Client: My starting design is an antibody Fv against a Cro/Cl family transcriptional regulator from Comamonadaceae.

Target sequence: MKHAAFAKRASTEAGGPTALARALGKSPSEISQWISGRRPIPAACAASLEKLTSVTRQDLFPDQYTQIWPELAQPSTPGKEVGND

Starting heavy and light chains: VH: QVQLVQSGAEVKKPGASVKVSCKASGYTFTNQPIHWVRQAPGQGLEWMGTILKDPSYKNYAQKFQGRVSMTRDTSTSTVYMELSSLRYEDTAVYYCARFGGYYRDDSGNYYGISSAYWGQGTLVTVSS VL: QSVLTQPASVSGSPGQSITISCTGTSSDPLAYSSVSWYQQHPGKAPKLMIYEDSERASGVSSRFSGSKSGNTASLTISGLQAEDEADYYCFSDLKNDNLVFGGGTKLTVL

Modelled complex:
């Protein structure tokens, strides 16, 4: 349930599922469905999540993101986290 | 290694404001969500709020709504927390934190959550 | 008083196992929340030990384990060592708003 884990992280970063829903213009019920794993995060929400949180479009759609967003079809997609030792 | 380095200790009078800074350093710092947590002497941890990558999106704990303001300066990789109308009860160590970061390897595979990153803390003392 | 209830203190001898509980309320239950556990030694920032109820943070000893059943999350420390003496906080994103820390538990190793 990769999307559920990413939704939980995004929710924590935003200060809770209600806060995430407000930032995304979604209902809390939609966020709860993502967190529970009942529904995946829609591709249409991925750019908004990336603008707000640490969750990226590549995180959510690792095999399809360059098909969904052709502008990302470049060598070395950005997304390497801070914190290399 | 990622580090969050906070501004130094402050002594303030009741009714004043304090602004604590939190600068990220390491390989790269990107606009990441940052939380603020405080701890009064001998007390537990208290979440104050968060500022998202887009700094126009913030969420404050209801207790601090109206007294706390969080801002971000991406050019210096620094976030700020300002607490106004200070009272004696606001004496505490104030931490900035990035909860639950994760790392990708060079192939793009996830390591999972590696750690939470916390600043060293900033003591704010409110006294006459 | 935090809405997440922890015992104020627990103690154990070196080599024993101990468990620290964290309980939500009926209005803010933990059943649908993700629980994390933080360790804090005096004068230091908290350190993440457990996330998502039971996942161990990177570099954390396998002596630390987390679980959640119903409205109660538990942190279990096996093979207790002197360095485990610290304060422990549960942390959760409650459904209706705000992130919250439990009141904290002081672990003493005798």

How does it sit?

Consultant: Every structure and effect I describe is a model's prediction, plausible but untested. Numbering runs sequentially along each chain.

Heavy Pro33, His35, Trp47 and Thr50 gather around target Glu13 to Gly15. Heavy Lys53 hydrogen-bonds to the backbone of target Glu50, Leu52 and Thr53, while heavy Tyr57 rests against target Ala23 and Leu52. Heavy CDR3 reaches target Phe6, Arg9, Asp59 and the tail, and light CDR3 meets target Gly15 and Thr18.

Client: What happens with histidine in place of heavy Lys53, valine in place of heavy Ile113 and arginine in place of light Lys95?

Consultant: That candidate ranks far lower, and the model cannot place it reliably. Heavy Ile113 has no stable contact to lose, but both lysines hydrogen-bond to the target in the parent sequence. Histidine may be too short to reach the backbone as heavy Lys53 does, though no mutation is isolated.

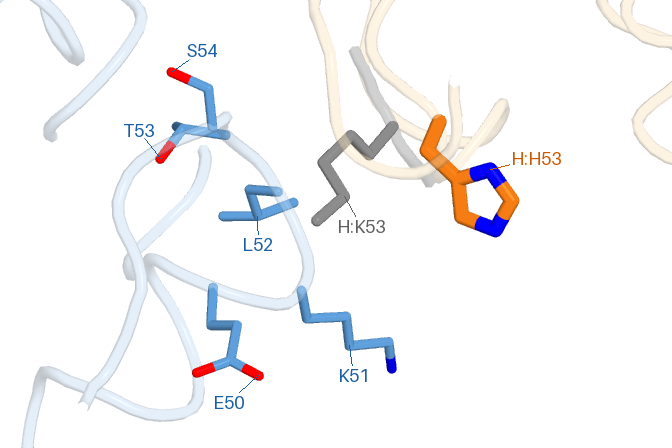
Histidine in place of heavy Lys53, overlaid on the parent pose by target Glu50 to Ser54, with the old side chain gray, the new orange and target residues blue. Only one of the repeated predictions is pictured each time, with dashes for its possible hydrogen bonds; the text follows the consensus of the predictions, so the two can differ.

Client: And arginine in place of heavy Gly108, with histidine in place of heavy Tyr110?

Consultant: This ranks higher and becomes the parent sequence. Position 110 gives up its packing on target Phe6, and neither new residue holds a lasting contact. Heavy Pro33 gains target Thr53 and heavy Lys53 bonds to target Asn84, so the benefit may be indirect.

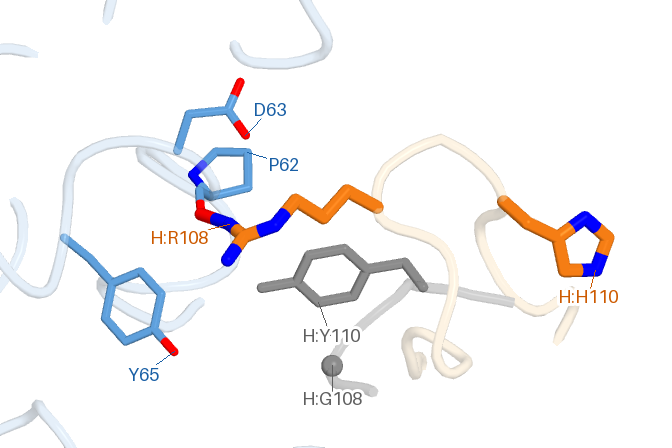
Arginine in place of heavy Gly108 and histidine in place of heavy Tyr110, with the old binder overlaid on the new pose, near target Pro62, Asp63 and Tyr65.

Client: What about phenylalanine in place of heavy Tyr57, aspartate in place of light Ser33 and glycine in place of light Asn96?

Consultant: Together they rank higher, and all three carry forward. Heavy Phe57 keeps the hydrophobic packing on target Ala23 and Leu52, suggesting the hydroxyl is dispensable. Light position 33 stays out of contact. Light Gly96 gains a main-chain hydrogen bond with target Thr18, perhaps because glycine lets the loop approach closely.

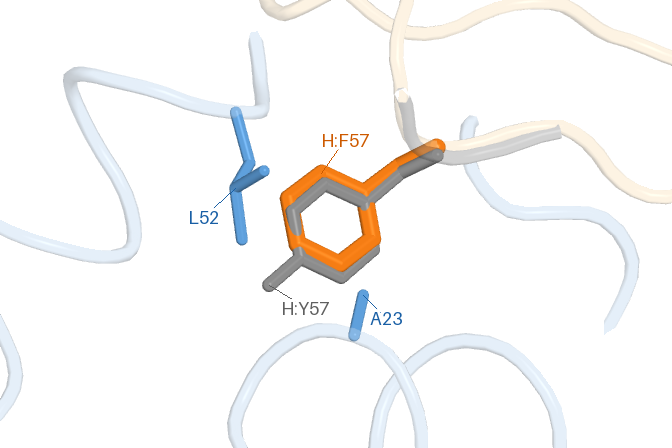
Phenylalanine in place of heavy Tyr57, beside target Ala23 and Leu52.

Client: In the heavy chain, serine in place of Phe99, valine in place of Tyr103 and phenylalanine in place of Tyr111?

Consultant: The ranking holds about level, so the parent sequence stays. Heavy Ser99 hydrogen-bonds to target Glu13, which phenylalanine only grazes. Position 103 loses a faint touch on target Asp85, and position 111 leaves target Phe6. Gains and losses may cancel.

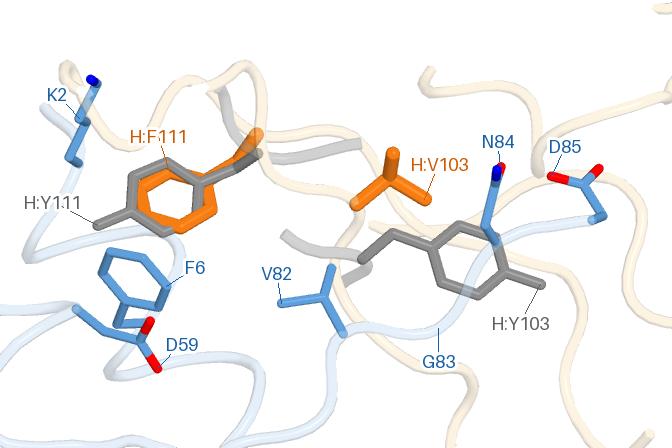
Valine in place of heavy Tyr103 and phenylalanine in place of heavy Tyr111, with target Lys2, Phe6, Asp59 and Val82 to Asp85.

Client: Methionine in place of heavy Thr28, asparagine in place of heavy Thr50 and serine in place of light Phe91?

Consultant: Here the candidate ranks much lower. Heavy Met28 packs against target Gly83, but position 50 trades its bond to the target Glu13 backbone for one to Ala14, and light position 91 stops brushing target Thr12. The binder shifts, pulling heavy Trp47 and Asn59 off target Gly15. Disturbing that snug patch plausibly outweighs the new contacts.

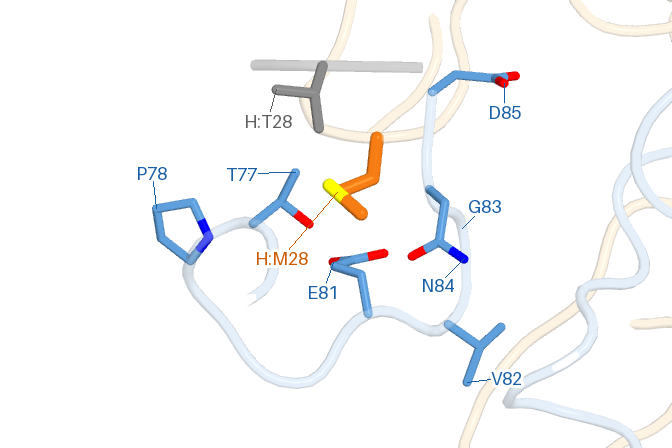
Methionine in place of heavy Thr28, near target Glu81 to Asp85.

Client: How about tyrosine in place of light Phe91 and leucine in place of light Asp97?

Consultant: The pair ranks lower. Either ring at position 91 merely skims target Thr12. Light Asp97 packs on target Ala19 and forms a salt bridge with Arg22, whereas uncharged leucine only brushes target Gly15. The lost charge pairing is the likelier cause.

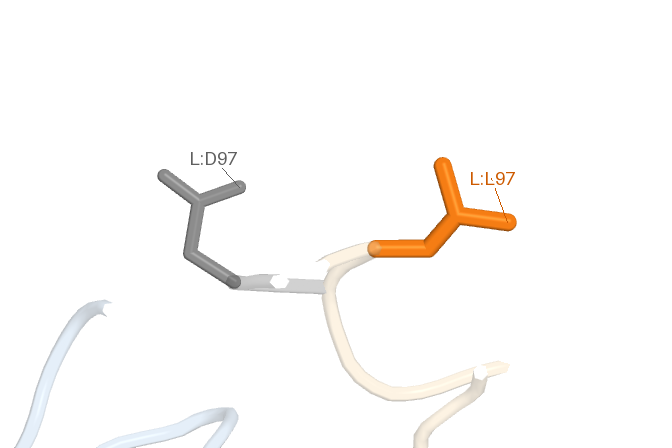
Leucine in place of light Asp97, with the old binder overlaid on the new pose and no target residue close enough to draw.

Client: Phenylalanine in place of heavy Gln32, and tyrosine in place of heavy Arg108?

Consultant: It ranks below the parent sequence. Heavy Phe32 presses on target Ser54, which glutamine touches lightly. Position 108 swaps glancing contacts around target Gln58 and Pro62 for one with Lys2. These contacts don't explain the drop.

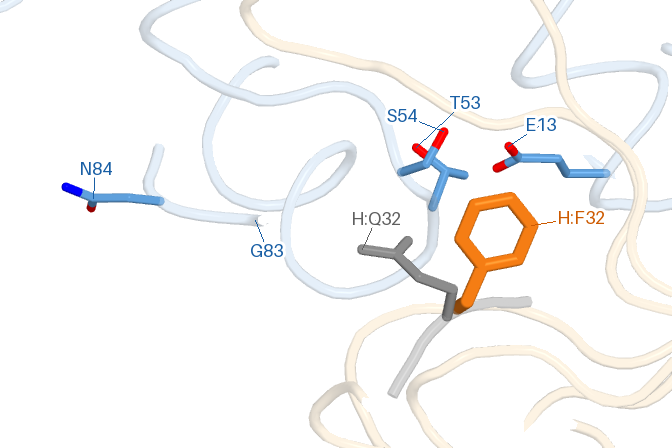
Phenylalanine in place of heavy Gln32, among target Glu13, Thr53, Ser54, Gly83 and Asn84.

Client: Suppose we put leucine in place of both heavy Arg98 and heavy Phe99, and tyrosine in place of light Leu99?

Consultant: The result ranks far lower. Heavy position 98 loses a hydrogen bond to target Asn84 and a salt bridge with Asp85, neither of which leucine can make. Heavy position 99 remains marginal. Light Tyr99 keeps the packing on target Thr12 and Gly15 and adds a bond to Thr12, but the pose moves. Lost charge or added bulk could be responsible.

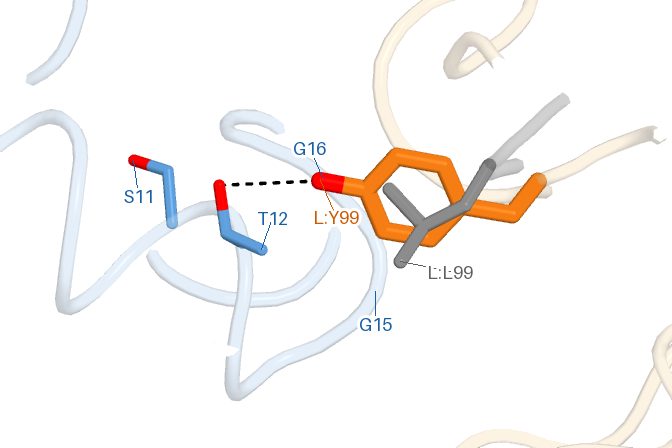
Tyrosine in place of light Leu99, by target Ser11, Thr12, Gly15 and Gly16.

Client: Serine in place of heavy Gly101, plus arginine in place of light Ala31?

Consultant: This ranks about the same and is not kept. Heavy position 101 grazes target Arg9 either way, and light position 31 never settles on the target, so both seem peripheral.

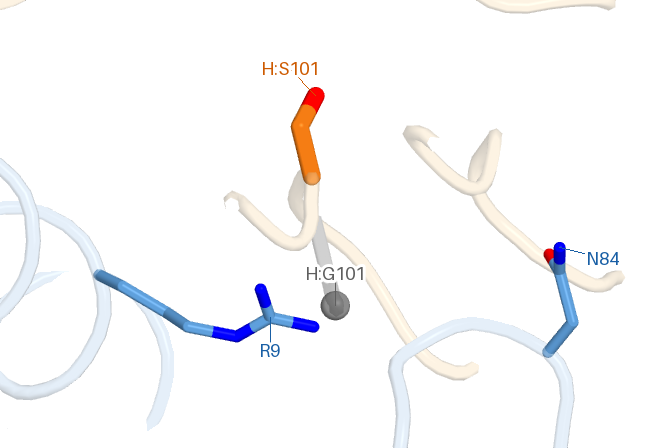
Serine in place of heavy Gly101, near target Arg9 and Asn84.

Client: What of methionine in place of heavy Phe29 and aspartate in place of heavy Tyr111?

Consultant: The rank is essentially unchanged, and the parent sequence stands. Heavy position 29 lets go of target Val82 to Asn84, position 111 lets go of Phe6, and the binder shifts. Those aromatic contacts apparently contribute little.

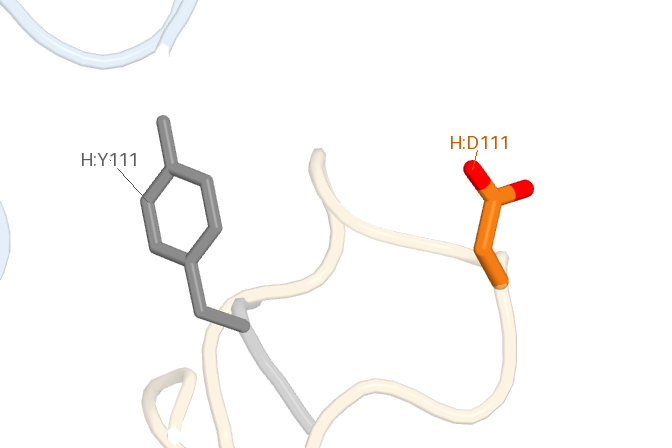
Aspartate in place of heavy Tyr111, with the old binder overlaid on the new pose and no target residue within drawing range.

Client: On the heavy chain, glycine in place of Phe29, threonine in place of Pro33 and leucine in place of Phe99?

Consultant: That combination ranks far lower, with no dependable pose. In the parent sequence, heavy Phe29 lies on the target's tail, Pro33 sits against target Glu13 and Thr53, and Phe99 skims target Thr12 and Glu13. Removing rigid proline while adding flexible glycine may loosen CDR1, though leucine could also contribute.

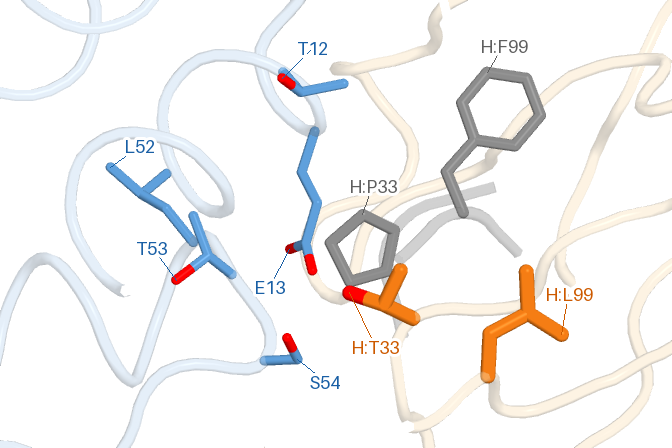
Threonine in place of heavy Pro33 and leucine in place of heavy Phe99, with target Thr12, Glu13 and Leu52 to Ser54.

Client: Serine in place of heavy Tyr102, aspartate in place of heavy Tyr103 and serine in place of light Gly96?

Consultant: They rank roughly level, so none carries forward. Heavy position 102 eases off target Arg9, position 103 loses its slight touch on Asp85, and light position 96 drops its bond with target Thr18. In the shifted pose, heavy Ile113 meets target Arg9 and light Tyr32 meets Pro17 and Ile35, possibly compensating.

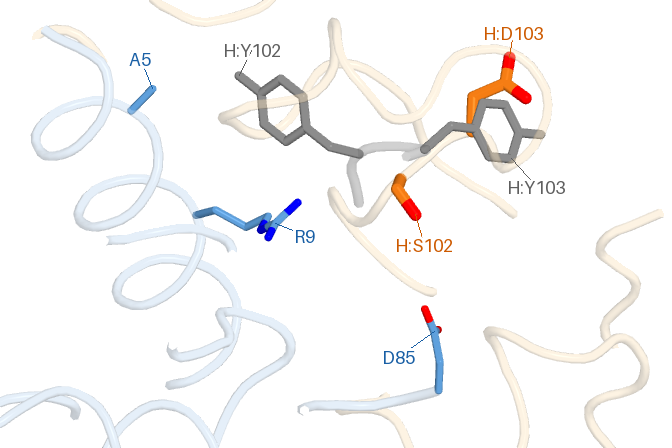
Serine in place of heavy Tyr102 and aspartate in place of heavy Tyr103, near target Ala5, Arg9 and Asp85.

Client: And aspartate in place of light Tyr32, with proline in place of light Ala57?

Consultant: This candidate ranks higher and is the new parent sequence. Light Tyr32 only brushes target Ile35, and neither new residue keeps a target contact. Some contacts elsewhere disappear, so the interface offers no clear explanation.

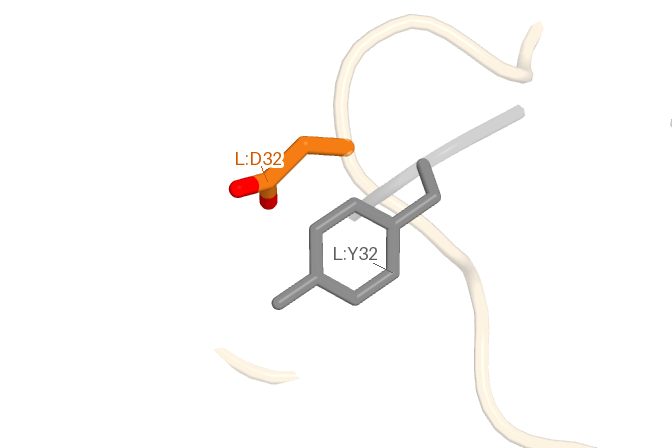
Aspartate in place of light Tyr32, with no target residue near enough to show.

Client: Proline in place of heavy Phe99, alongside serine in place of light Gly96?

Consultant: Those rank much lower. Heavy Pro99 packs on target Glu13, where phenylalanine skims Thr12, and heavy His35 loses its bond to the target Thr12 backbone. Light position 96 forfeits its backbone bonds with target Thr18 and Ala19. Since that serine is tolerated in an earlier combination, proline may be distorting heavy CDR3, or the glycine may matter more in this parent sequence.

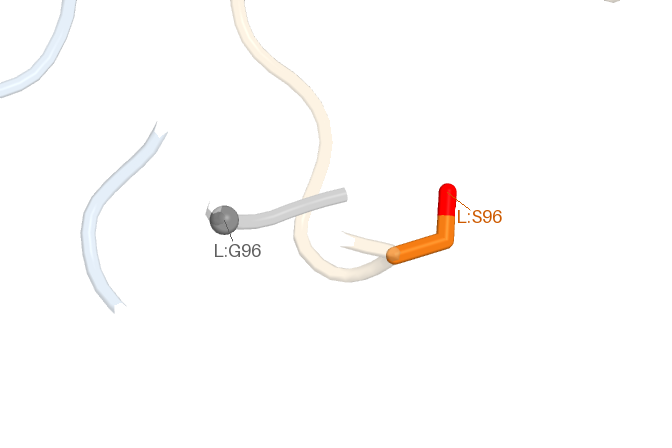
Serine in place of light Gly96, with the old binder overlaid on the new pose and no target residue close enough to appear.

Client: Tyrosine in place of heavy Lys53, and histidine in place of heavy Tyr103?

Consultant: The candidate ranks far lower. Heavy position 53 loses its hold on target Glu50, Leu52 and Thr53, while position 103 just exchanges faint contacts. The binder moves, and heavy His35 and Thr50 lose their bonds to the target backbone. Lysine's slender, charged side chain probably suits the backbone carbonyls here better than a ring.

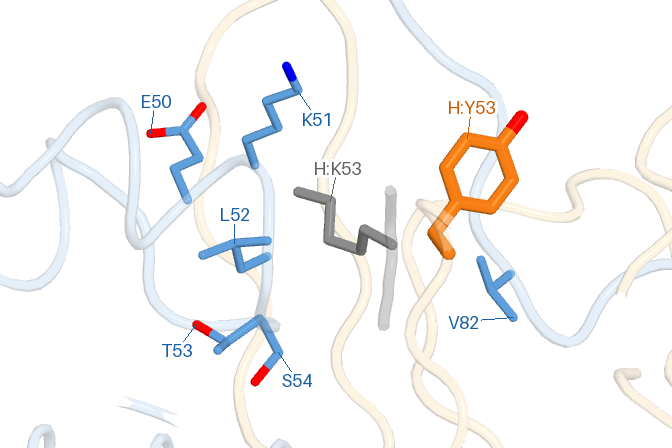
Tyrosine in place of heavy Lys53, by target Glu50 to Ser54 and Val82.

Client: Which design comes out best?

Consultant: The one carrying heavy Phe57, Arg108 and His110 with light Asp32, Asp33, Pro57 and Gly96. It ranks far higher than the start, with a confidently predicted interface.

Its sequence is: VH: QVQLVQSGAEVKKPGASVKVSCKASGYTFTNQPIHWVRQAPGQGLEWMGTILKDPSFKNYAQKFQGRVSMTRDTSTSTVYMELSSLRYEDTAVYYCARFGGYYRDDSRNHYGISSAYWGQGTLVTVSS VL: QSVLTQPASVSGSPGQSITISCTGTSSDPLADDSVSWYQQHPGKAPKLMIYEDSERPSGVSSRFSGSKSGNTASLTISGLQAEDEADYYCFSDLKGDNLVFGGGTKLTVL

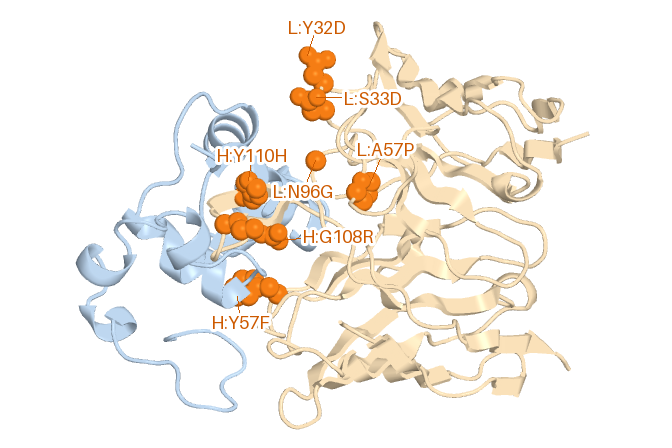
The final complex, with the target pale blue, the binder pale orange and side chains differing from the start as orange spheres.

Client: So what does this target want from a binder?

Consultant: The predictions favor a close fit to its exposed backbone. That means lysine at heavy 53 for target Glu50 to Thr53, and heavy Pro33, His35, Trp47 and Thr50 around target Thr12 to Gly15. They also favor an aromatic ring at heavy 57 over target Ala23 and Leu52, glycine at light 96 beside target Thr18 and Ala19, and an acid at light 97 opposite target Arg22. Heavy 102, 103 and 111 appear more forgiving.

Because the mutations come in groups, each individual preference is an inference. The predictions argue against rings at heavy 53, asparagine at heavy 50, leucine or proline at heavy 99, and replacing heavy Arg98 or light Asp97 with a hydrophobic side chain.